# Antibody Fv recognition of a Mesorhizobium glutaredoxin

The target was glutaredoxin from an unclassified Mesorhizobium: MRKIEIYGRQGCTPCANAKKFCAEHGFNFVYRDVIEDPQARAEMLARNPKATTVPQIFIGDTLVGGYAELSGRPLNELQQMIGE

The starting Fv, numbered sequentially along each chain: VH: EVQLQESGPSLVKPSQTLSLTCSVTGDSITSNRWSWIRKFPGNKLEYMGYISRKGHTYYHPSLKSRISITRDTSKNQYYLQLNSVTTEDTATYYCARFGFEYWGQGTSVTVSS VL: DIVLTQSPATLSVTPGDSVSLSCRASQSVGIHLHWYQQKSHESPRLLIKYANELASGIPSRFSGSGSGTDFTLSINSVETEDFGMYFCQQEGLDGYTFGGGTKLEIK

Structure prediction before any mutation:
Amino acid sequence: MRKIEIYGRQGCTPCANAKKFCAEHGFNFVYRDVIEDPQARAEMLARNPKATTVPQIFIGDTLVGGYAELSGRPLNELQQMIGE
Amino acid sequence: EVQLQESGPSLVKPSQTLSLTCSVTGDSITSNRWSWIRKFPGNKLEYMGYISRKGHTYYHPSLKSRISITRDTSKNQYYLQLNSVTTEDTATYYCARFGFEYWGQGTSVTVSS
Amino acid sequence: DIVLTQSPATLSVTPGDSVSLSCRASQSVGIHLHWYQQKSHESPRLLIKYANELASGIPSRFSGSGSGTDFTLSINSVETEDFGMYFCQQEGLDGYTFGGGTKLEIK
């Protein structure tokens, strides 16, 4: 089973929406604050060097993108990406 | 309601340090990020930096060698220090809470001999 | 550094006109672009957040559009209280920069 990782920051509306989306659909997730945790910022940029905004959302090693990309995927695809 | 108010000198001599205080009421300075922004003559805005909930700072790269943002949580205040000022630092200085719905009134600072 | 270029620098209009103000980013900021109004001797006032989301208490004649590098603030039927400076601001990972501003003035 792969987890959802959300890199975000306080006061970021798309970041809050990503957390709400995961909670509403029962998806377990880990939230990493890139302002208050410098290691989280470094890890996010290592995993996606092209990132210019938050949130950056991963399922396992796969970059999903931001909130629009997460919420725009069919739920069955997201469930397959997470695994059993 | 959240309120912010800048205070400090209105006149600073070149090469000195500009020191400003932002006093916050209606919110705790440890609950959000708190910013300094300045407006130059000619209506140009510059984002100077912030202090985060846990005390991490961000500074605009052009200011990074001269700027310091600090806080005193017991007074619910945060501070700007800008070292080695020149006449180009003449501006109106604002404090603002991140989200930028709440700003101070601004304080005019002139750097002049 | 991300540079925000606003155009035009000055826009002269008559009350009742509808106008559009442009903001162009030197690289993509996604939807992380906000718009502010600043009148003489006042603090900036947030108008639009996240490209198109109207801030609390802002009249519906204001609207925003765009994503990536090209953004527009529109004012439908300008009112006399709308004259002043308008700034865009980005909040990407690499700082929080403002555009140079557009002055909206009475013709």

All structures, and all gains, losses and ties in binding, were computed rather than measured.

## VH His56Tyr

VH His56Tyr, in CDR-H2, likely favored complex formation. Histidine had rested against target Glu36 and Pro38 and hydrogen-bonded to the Glu36 backbone. Tyrosine lost that bond but kept both packing partners, suggesting that a broad ring mattered more here. This candidate became the working design.

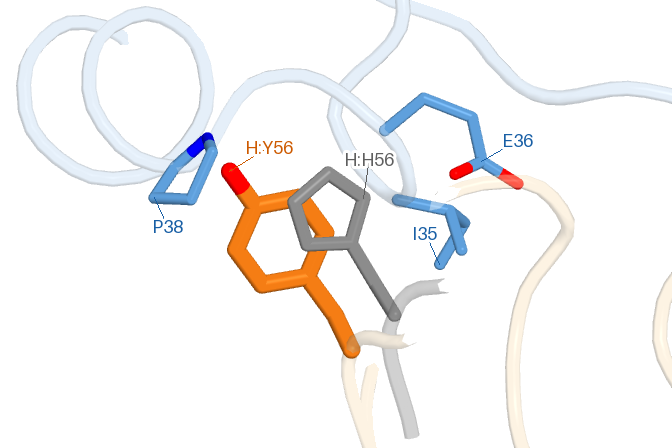
VH His56Tyr beside target Ile35, Glu36 and Pro38, with the old side chain gray, the new one orange and target residues blue. Here and below, any dashes link polar atoms that lie close in one sampled model; the text goes by what most predictions agree on, which may be fewer bonds.

## VL Glu53Asp

With VL Glu53Asp, in CDR-L2, predicted binding stayed put. The shorter acid gave up glutamate's hydrogen bond to target Thr13, which therefore seemed dispensable. The working design kept glutamate.

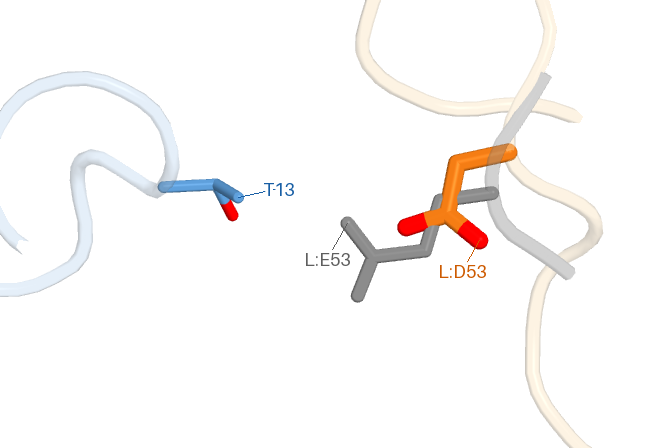
VL Glu53Asp near target Thr13.

## VH Arg33Tyr, VL Tyr50Val and VL Leu93Gly

The predicted effect of VH Arg33Tyr, VL Tyr50Val and VL Leu93Gly was much weaker binding. Arg33 (CDR-H1) had touched target Gln10 and Ile35, Tyr50 (CDR-L2) had covered target Gly11 through Pro14, and Leu93 (CDR-L3) had met target Met44 and Thr52. The complex could no longer be modelled reliably, and no single substitution could be blamed. The set was dropped.

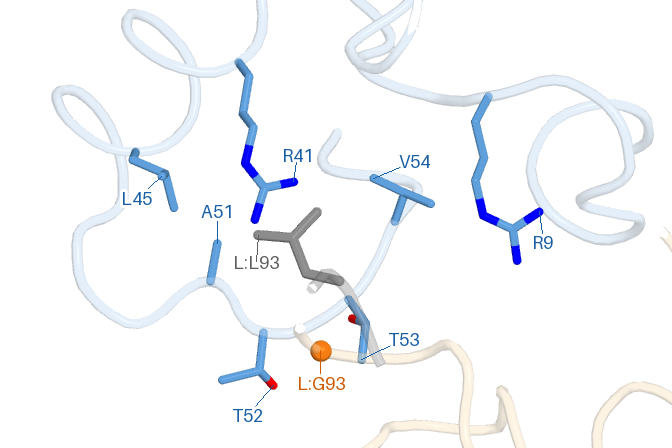
VL Leu93Gly amid target Arg41, Leu45, Ala51, Thr52 and Thr53.

## VH Ser52His

VH Ser52His, in CDR-H2, likely disfavored complex formation strongly. Serine had hydrogen-bonded to target Glu36, whereas histidine left the binding geometry uncertain, perhaps because its ring did not fit. Serine was retained.

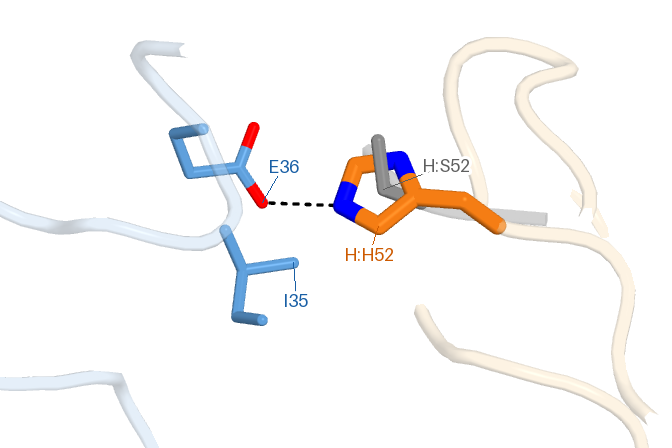
VH Ser52His beside target Ile35 and Glu36.

## VH Phe98Asp

With VH Phe98Asp, in CDR-H3, predicted binding went up. Phenylalanine had lain against target Gly11, while aspartate formed a salt bridge with target Arg9. Charge pairing apparently outweighed the lost packing, including that of VH Arg33 against target Ile35. Aspartate entered the working design.

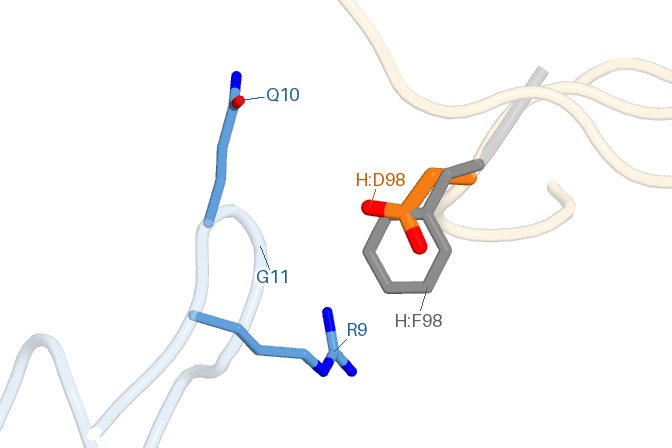
VH Phe98Asp beside target Arg9, Gln10 and Gly11.

## VH Ser52Asn, VH Tyr56Met and VL Leu93Ala

The expected effect of VH Ser52Asn, VH Tyr56Met and VL Leu93Ala was far weaker binding. The set altered the hydroxyl bonded to target Glu36, the ring against target Pro38, and the leucine nestled among target Arg41, Met44, Leu45 and Thr52. No trustworthy complex emerged to separate these effects, and the candidate was discarded.

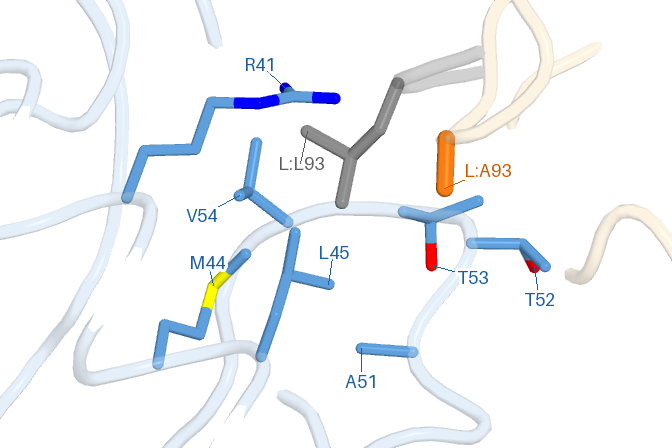
VL Leu93Ala, laid onto the earlier design's pose, near target Arg41, Met44, Leu45 and Thr52.

## VH Ser52Gly

VH Ser52Gly likely hindered complex formation severely. Without the hydroxyl, the position only grazed target Glu36, and neighboring VH Arg53 lost its salt bridge to that residue. Smallness alone was thus insufficient, and serine's hydrogen bond probably helped organize the loop around the acid. Serine stayed.

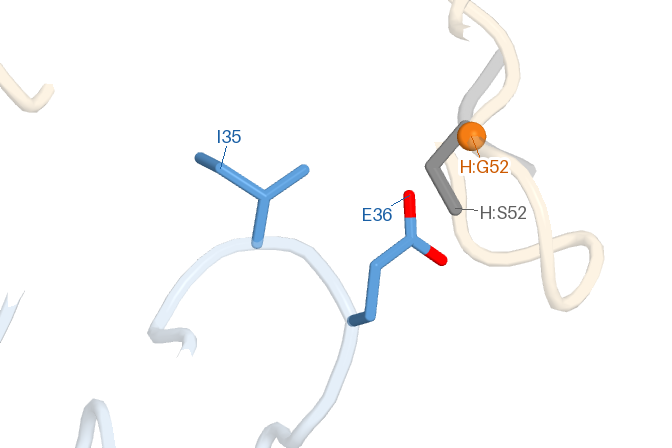
VH Ser52Gly beside target Ile35 and Glu36.

## VH Arg53Lys

With VH Arg53Lys, in CDR-H2, computed binding held steady. Lysine lost arginine's salt bridges to target Asp33 and Glu36 but kept a hydrogen bond to target Gln10, along with packing and a main-chain bond to Glu36. Those salt bridges apparently added little net benefit. The working design was unchanged.

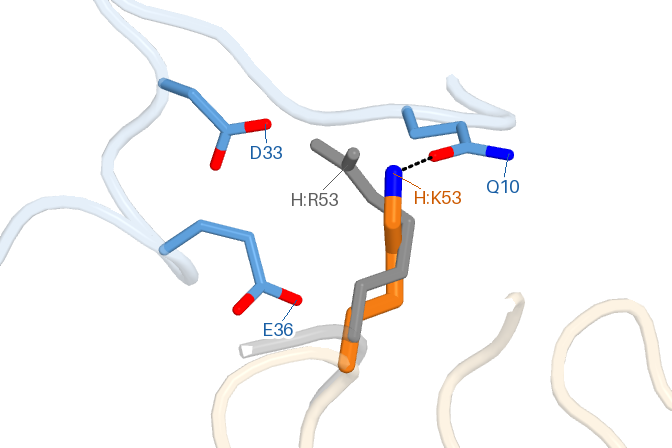
VH Arg53Lys among target Gln10, Asp33 and Glu36.

## VH Arg33Ile, VH Arg53Lys and VL Ala51Thr

The predicted effect of VH Arg33Ile, VH Arg53Lys and VL Ala51Thr was stronger binding. Arg33 had placed a positive charge near target Arg9, whereas isoleucine was uncharged and fitted against target Gln10 and Ile35. Lys53 behaved as before, and VL position 51 (CDR-L2) had no lasting target contact in either form.

VH Asn32 and Asp98 gained hydrogen bonds to target Gln10, and the VL Leu93 backbone gained one to target Arg41, while VL Glu91 lost its salt bridge to target Arg9. Relief of charge repulsion was a plausible explanation, but Ile33 was never tested alone. All three substitutions were carried forward.

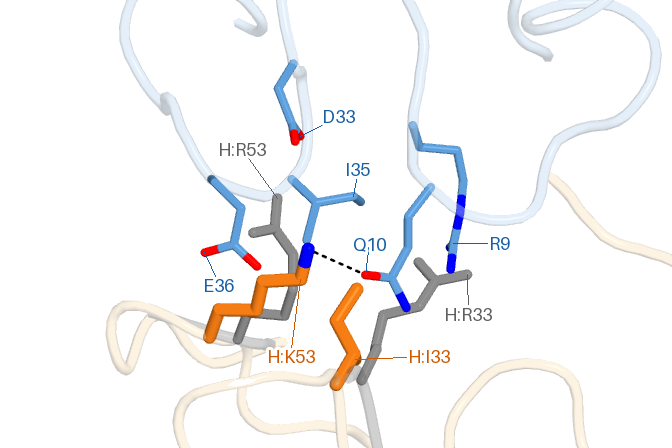
VH Arg33Ile and Arg53Lys among target Arg9, Gln10, Asp33, Ile35 and Glu36.

## VH Asp98Glu, VL Glu91Lys and VL Gly92Ser

Together, VH Asp98Glu, VL Glu91Lys and VL Gly92Ser likely disfavored complex formation. Glu98 kept the salt bridge to target Arg9 but lost the hydrogen bond to target Gln10. In CDR-L3, Lys91 reversed a charge that had lain near that arginine, and Ser92 pressed closer to target Thr52. The lost bond or the reversed charge might have contributed, but neither was isolated. None was adopted.

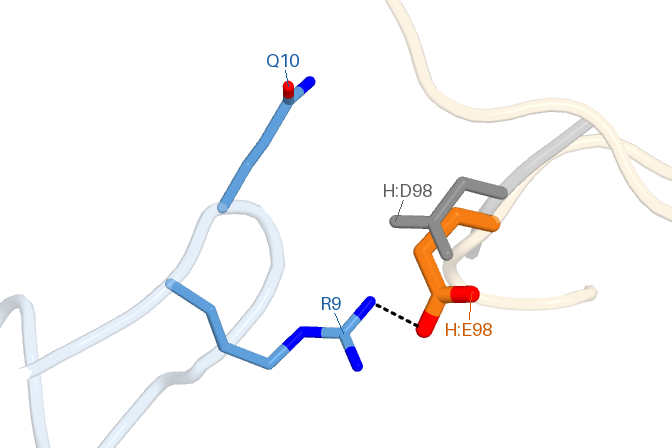
VH Asp98Glu beside target Arg9 and Gln10.

## VH Lys54Arg

With VH Lys54Arg, in CDR-H2, predicted binding did not shift. Both residues leaned on target Glu36 and bonded to it through their main chain. Arginine added a hydrogen bond to the Glu36 backbone without evident benefit, so lysine remained.

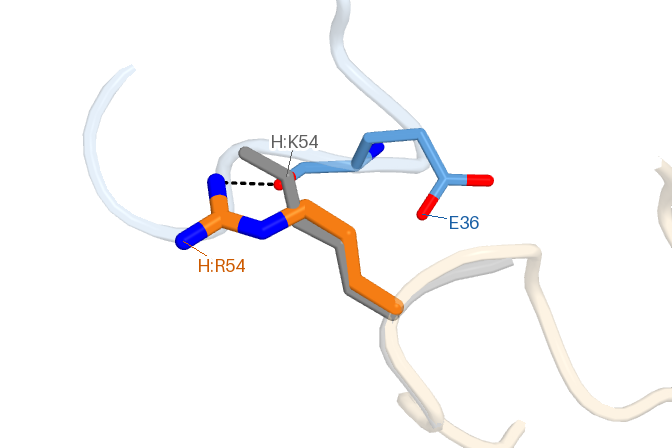
VH Lys54Arg beside target Glu36.

## VL Glu91Asp

The computed effect of VL Glu91Asp was weaker binding. Glutamate had only brushed target Arg9 and Thr53, and aspartate made no persistent contact. Such faint contacts explained little, although the longer acid may have offered better electrostatic reach toward Arg9. Glutamate was kept.

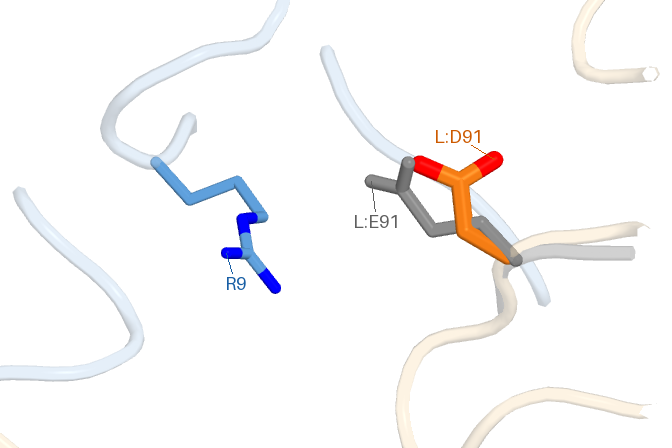
VL Glu91Asp near target Arg9.

## VH Tyr50Lys, VL Gly30Phe and VL Leu93Ile

VH Tyr50Lys, VL Gly30Phe and VL Leu93Ile together likely left complex formation unaffected. Lys50 (CDR-H2) surrendered most of tyrosine's contact with target Ile35, while VH Tyr58 engaged that residue. Phe30 (CDR-L1) newly met target Thr53, and Ile93 added target Leu45 to leucine's contacts. VH Asp98 lost its bond to target Gln10. Gains and losses may have cancelled, and the working design stood.

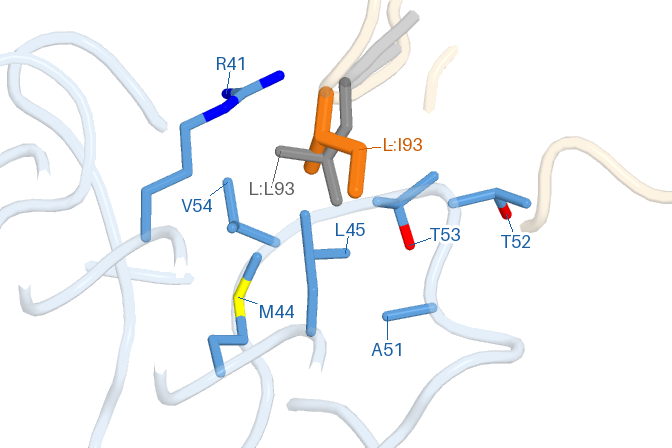
VL Leu93Ile amid target Arg41, Met44, Leu45, Ala51, Thr52 and Thr53.

## VL Gly95Thr

With VL Gly95Thr, in CDR-L3, modelled binding stayed level. Neither residue engaged the target consistently, so the added side chain presumably had nothing to recognize. It was not kept.

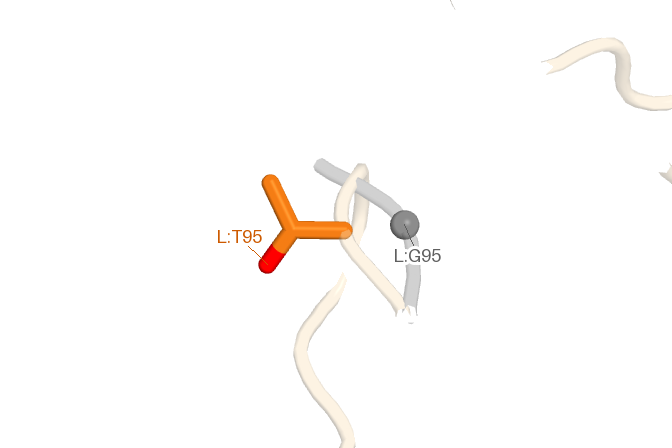
VL Gly95Thr, with no target residue close enough to be drawn.

## VL Ile31Val

The expected effect of VL Ile31Val, in CDR-L1, was neither stronger nor weaker binding. Both side chains merely skimmed target Pro14, so one carbon fewer probably mattered little. Isoleucine remained.

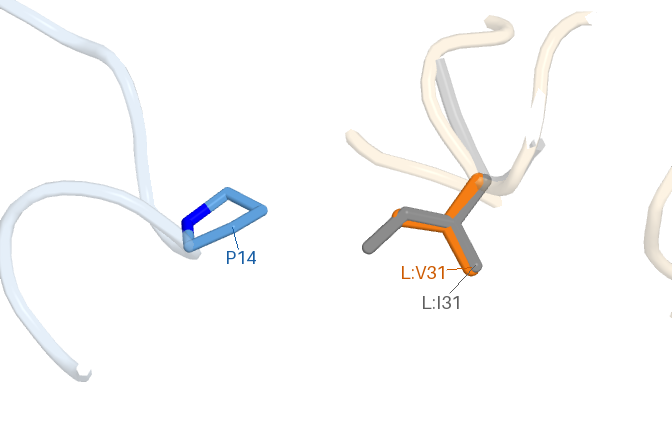
VL Ile31Val near target Pro14.

## VL Leu93Tyr

VL Leu93Tyr likely made no difference to complex formation. Tyrosine extended the packing to target Arg41 and Leu45 and kept the backbone pairing with target Thr52, but lost the main-chain bond to Arg41. The site seemed to accept extra bulk without rewarding it, and leucine stayed.

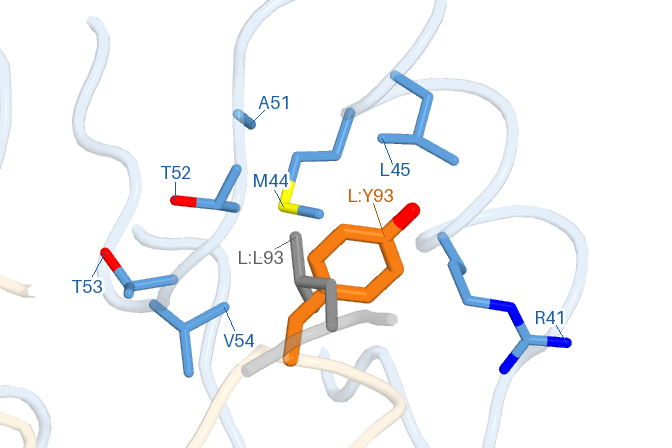
VL Leu93Tyr amid target Arg41, Met44, Leu45, Ala51, Thr52 and Thr53.

## VH Asn32Tyr, VH Ser52Lys and VL Glu53Thr

With VH Asn32Tyr (CDR-H1), VH Ser52Lys and VL Glu53Thr, predicted binding fell sharply. The original residues had hydrogen-bonded to target Gln10, Glu36 and Thr13, respectively, and the candidate could not be placed on the target with confidence. The result matched the earlier sensitivity of Ser52, though the other substitutions may have contributed. The set was rejected.

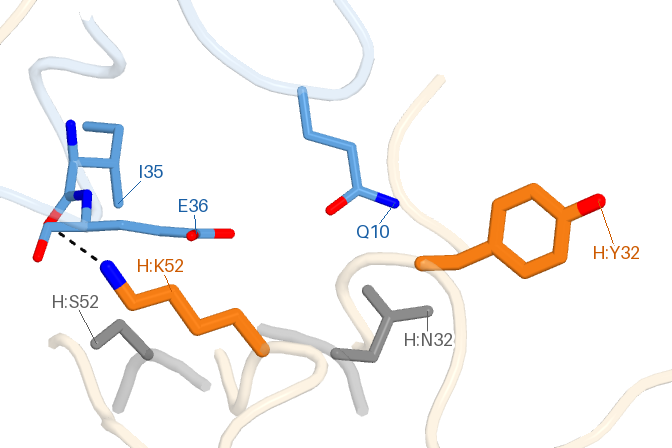
VH Ser52Lys and Asn32Tyr near target Gln10, Ile35 and Glu36.

## VH Ser52His in the updated background

The predicted effect of VH Ser52His was again much weaker binding. Histidine traded serine's hydrogen bond for packing against target Ile35 and Glu36. VH Lys53 gained a salt bridge to Glu36, but it and VH Lys54 lost their main-chain bonds to that residue, and VH Tyr50 lost its contact with Ile35. The ring appeared to pry the loop from its partners, and serine was retained.

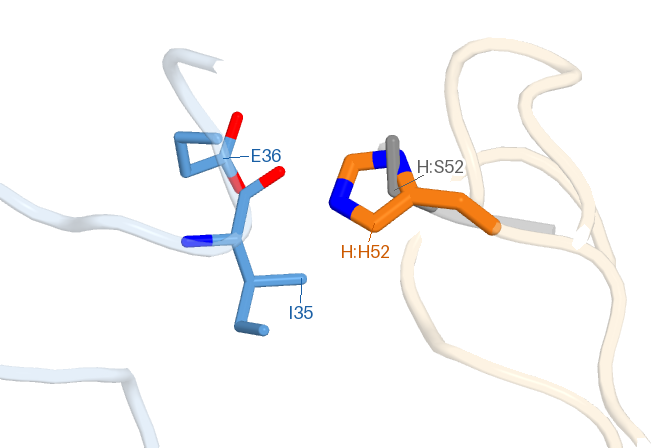
VH Ser52His beside target Ile35 and Glu36.

## What the target wanted from a binder

The best design carried VH Arg33Ile, Arg53Lys, His56Tyr and Phe98Asp with VL Ala51Thr. It had a confidently modelled interface and was predicted to bind far better than the starting Fv.

Its sequence: VH: EVQLQESGPSLVKPSQTLSLTCSVTGDSITSNIWSWIRKFPGNKLEYMGYISKKGYTYYHPSLKSRISITRDTSKNQYYLQLNSVTTEDTATYYCARDGFEYWGQGTSVTVSS VL: DIVLTQSPATLSVTPGDSVSLSCRASQSVGIHLHWYQQKSHESPRLLIKYTNELASGIPSRFSGSGSGTDFTLSINSVETEDFGMYFCQQEGLDGYTFGGGTKLEIK

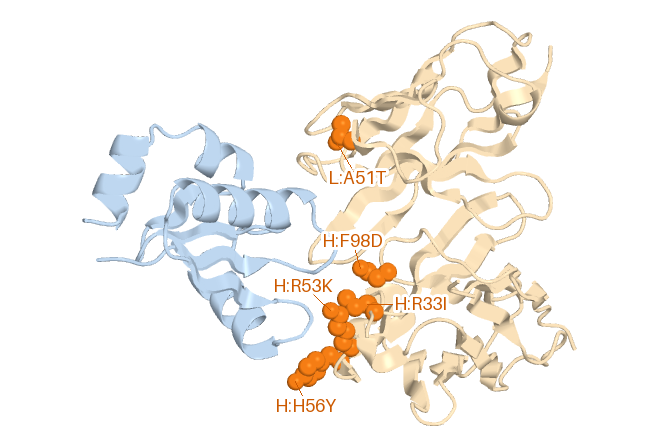
The final complex, with the target pale blue, the binder pale orange and side chains that differ from the start as orange spheres.

Around target Glu36, the predictions favored the small hydroxyl of VH Ser52, main-chain hydrogen bonds from VH 53 and 54, where lysine and arginine served equally, and tyrosine at VH 56 against target Pro38. Around target Arg9 and Gln10, they favored aspartate at VH 98, glutamate at VL 91 and, within a combined change, uncharged isoleucine at VH 33.

On the remaining surface, VL Tyr50 covered target Gly11 through Pro14, and VL His32 met target Thr53 and Val54. Leucine, tyrosine and, in combination, isoleucine all suited VL 93, lying against target Met44 while pairing backbones with target Thr52. Peripheral changes at VL 31, 53 and 95 offered no predicted gain.

The predictions argued most strongly against replacing VH Ser52, and also against shortening VL Glu91. Shrinking VL Leu93 or adding positive charge near target Arg9 looked risky too, although those changes were tested only in combinations.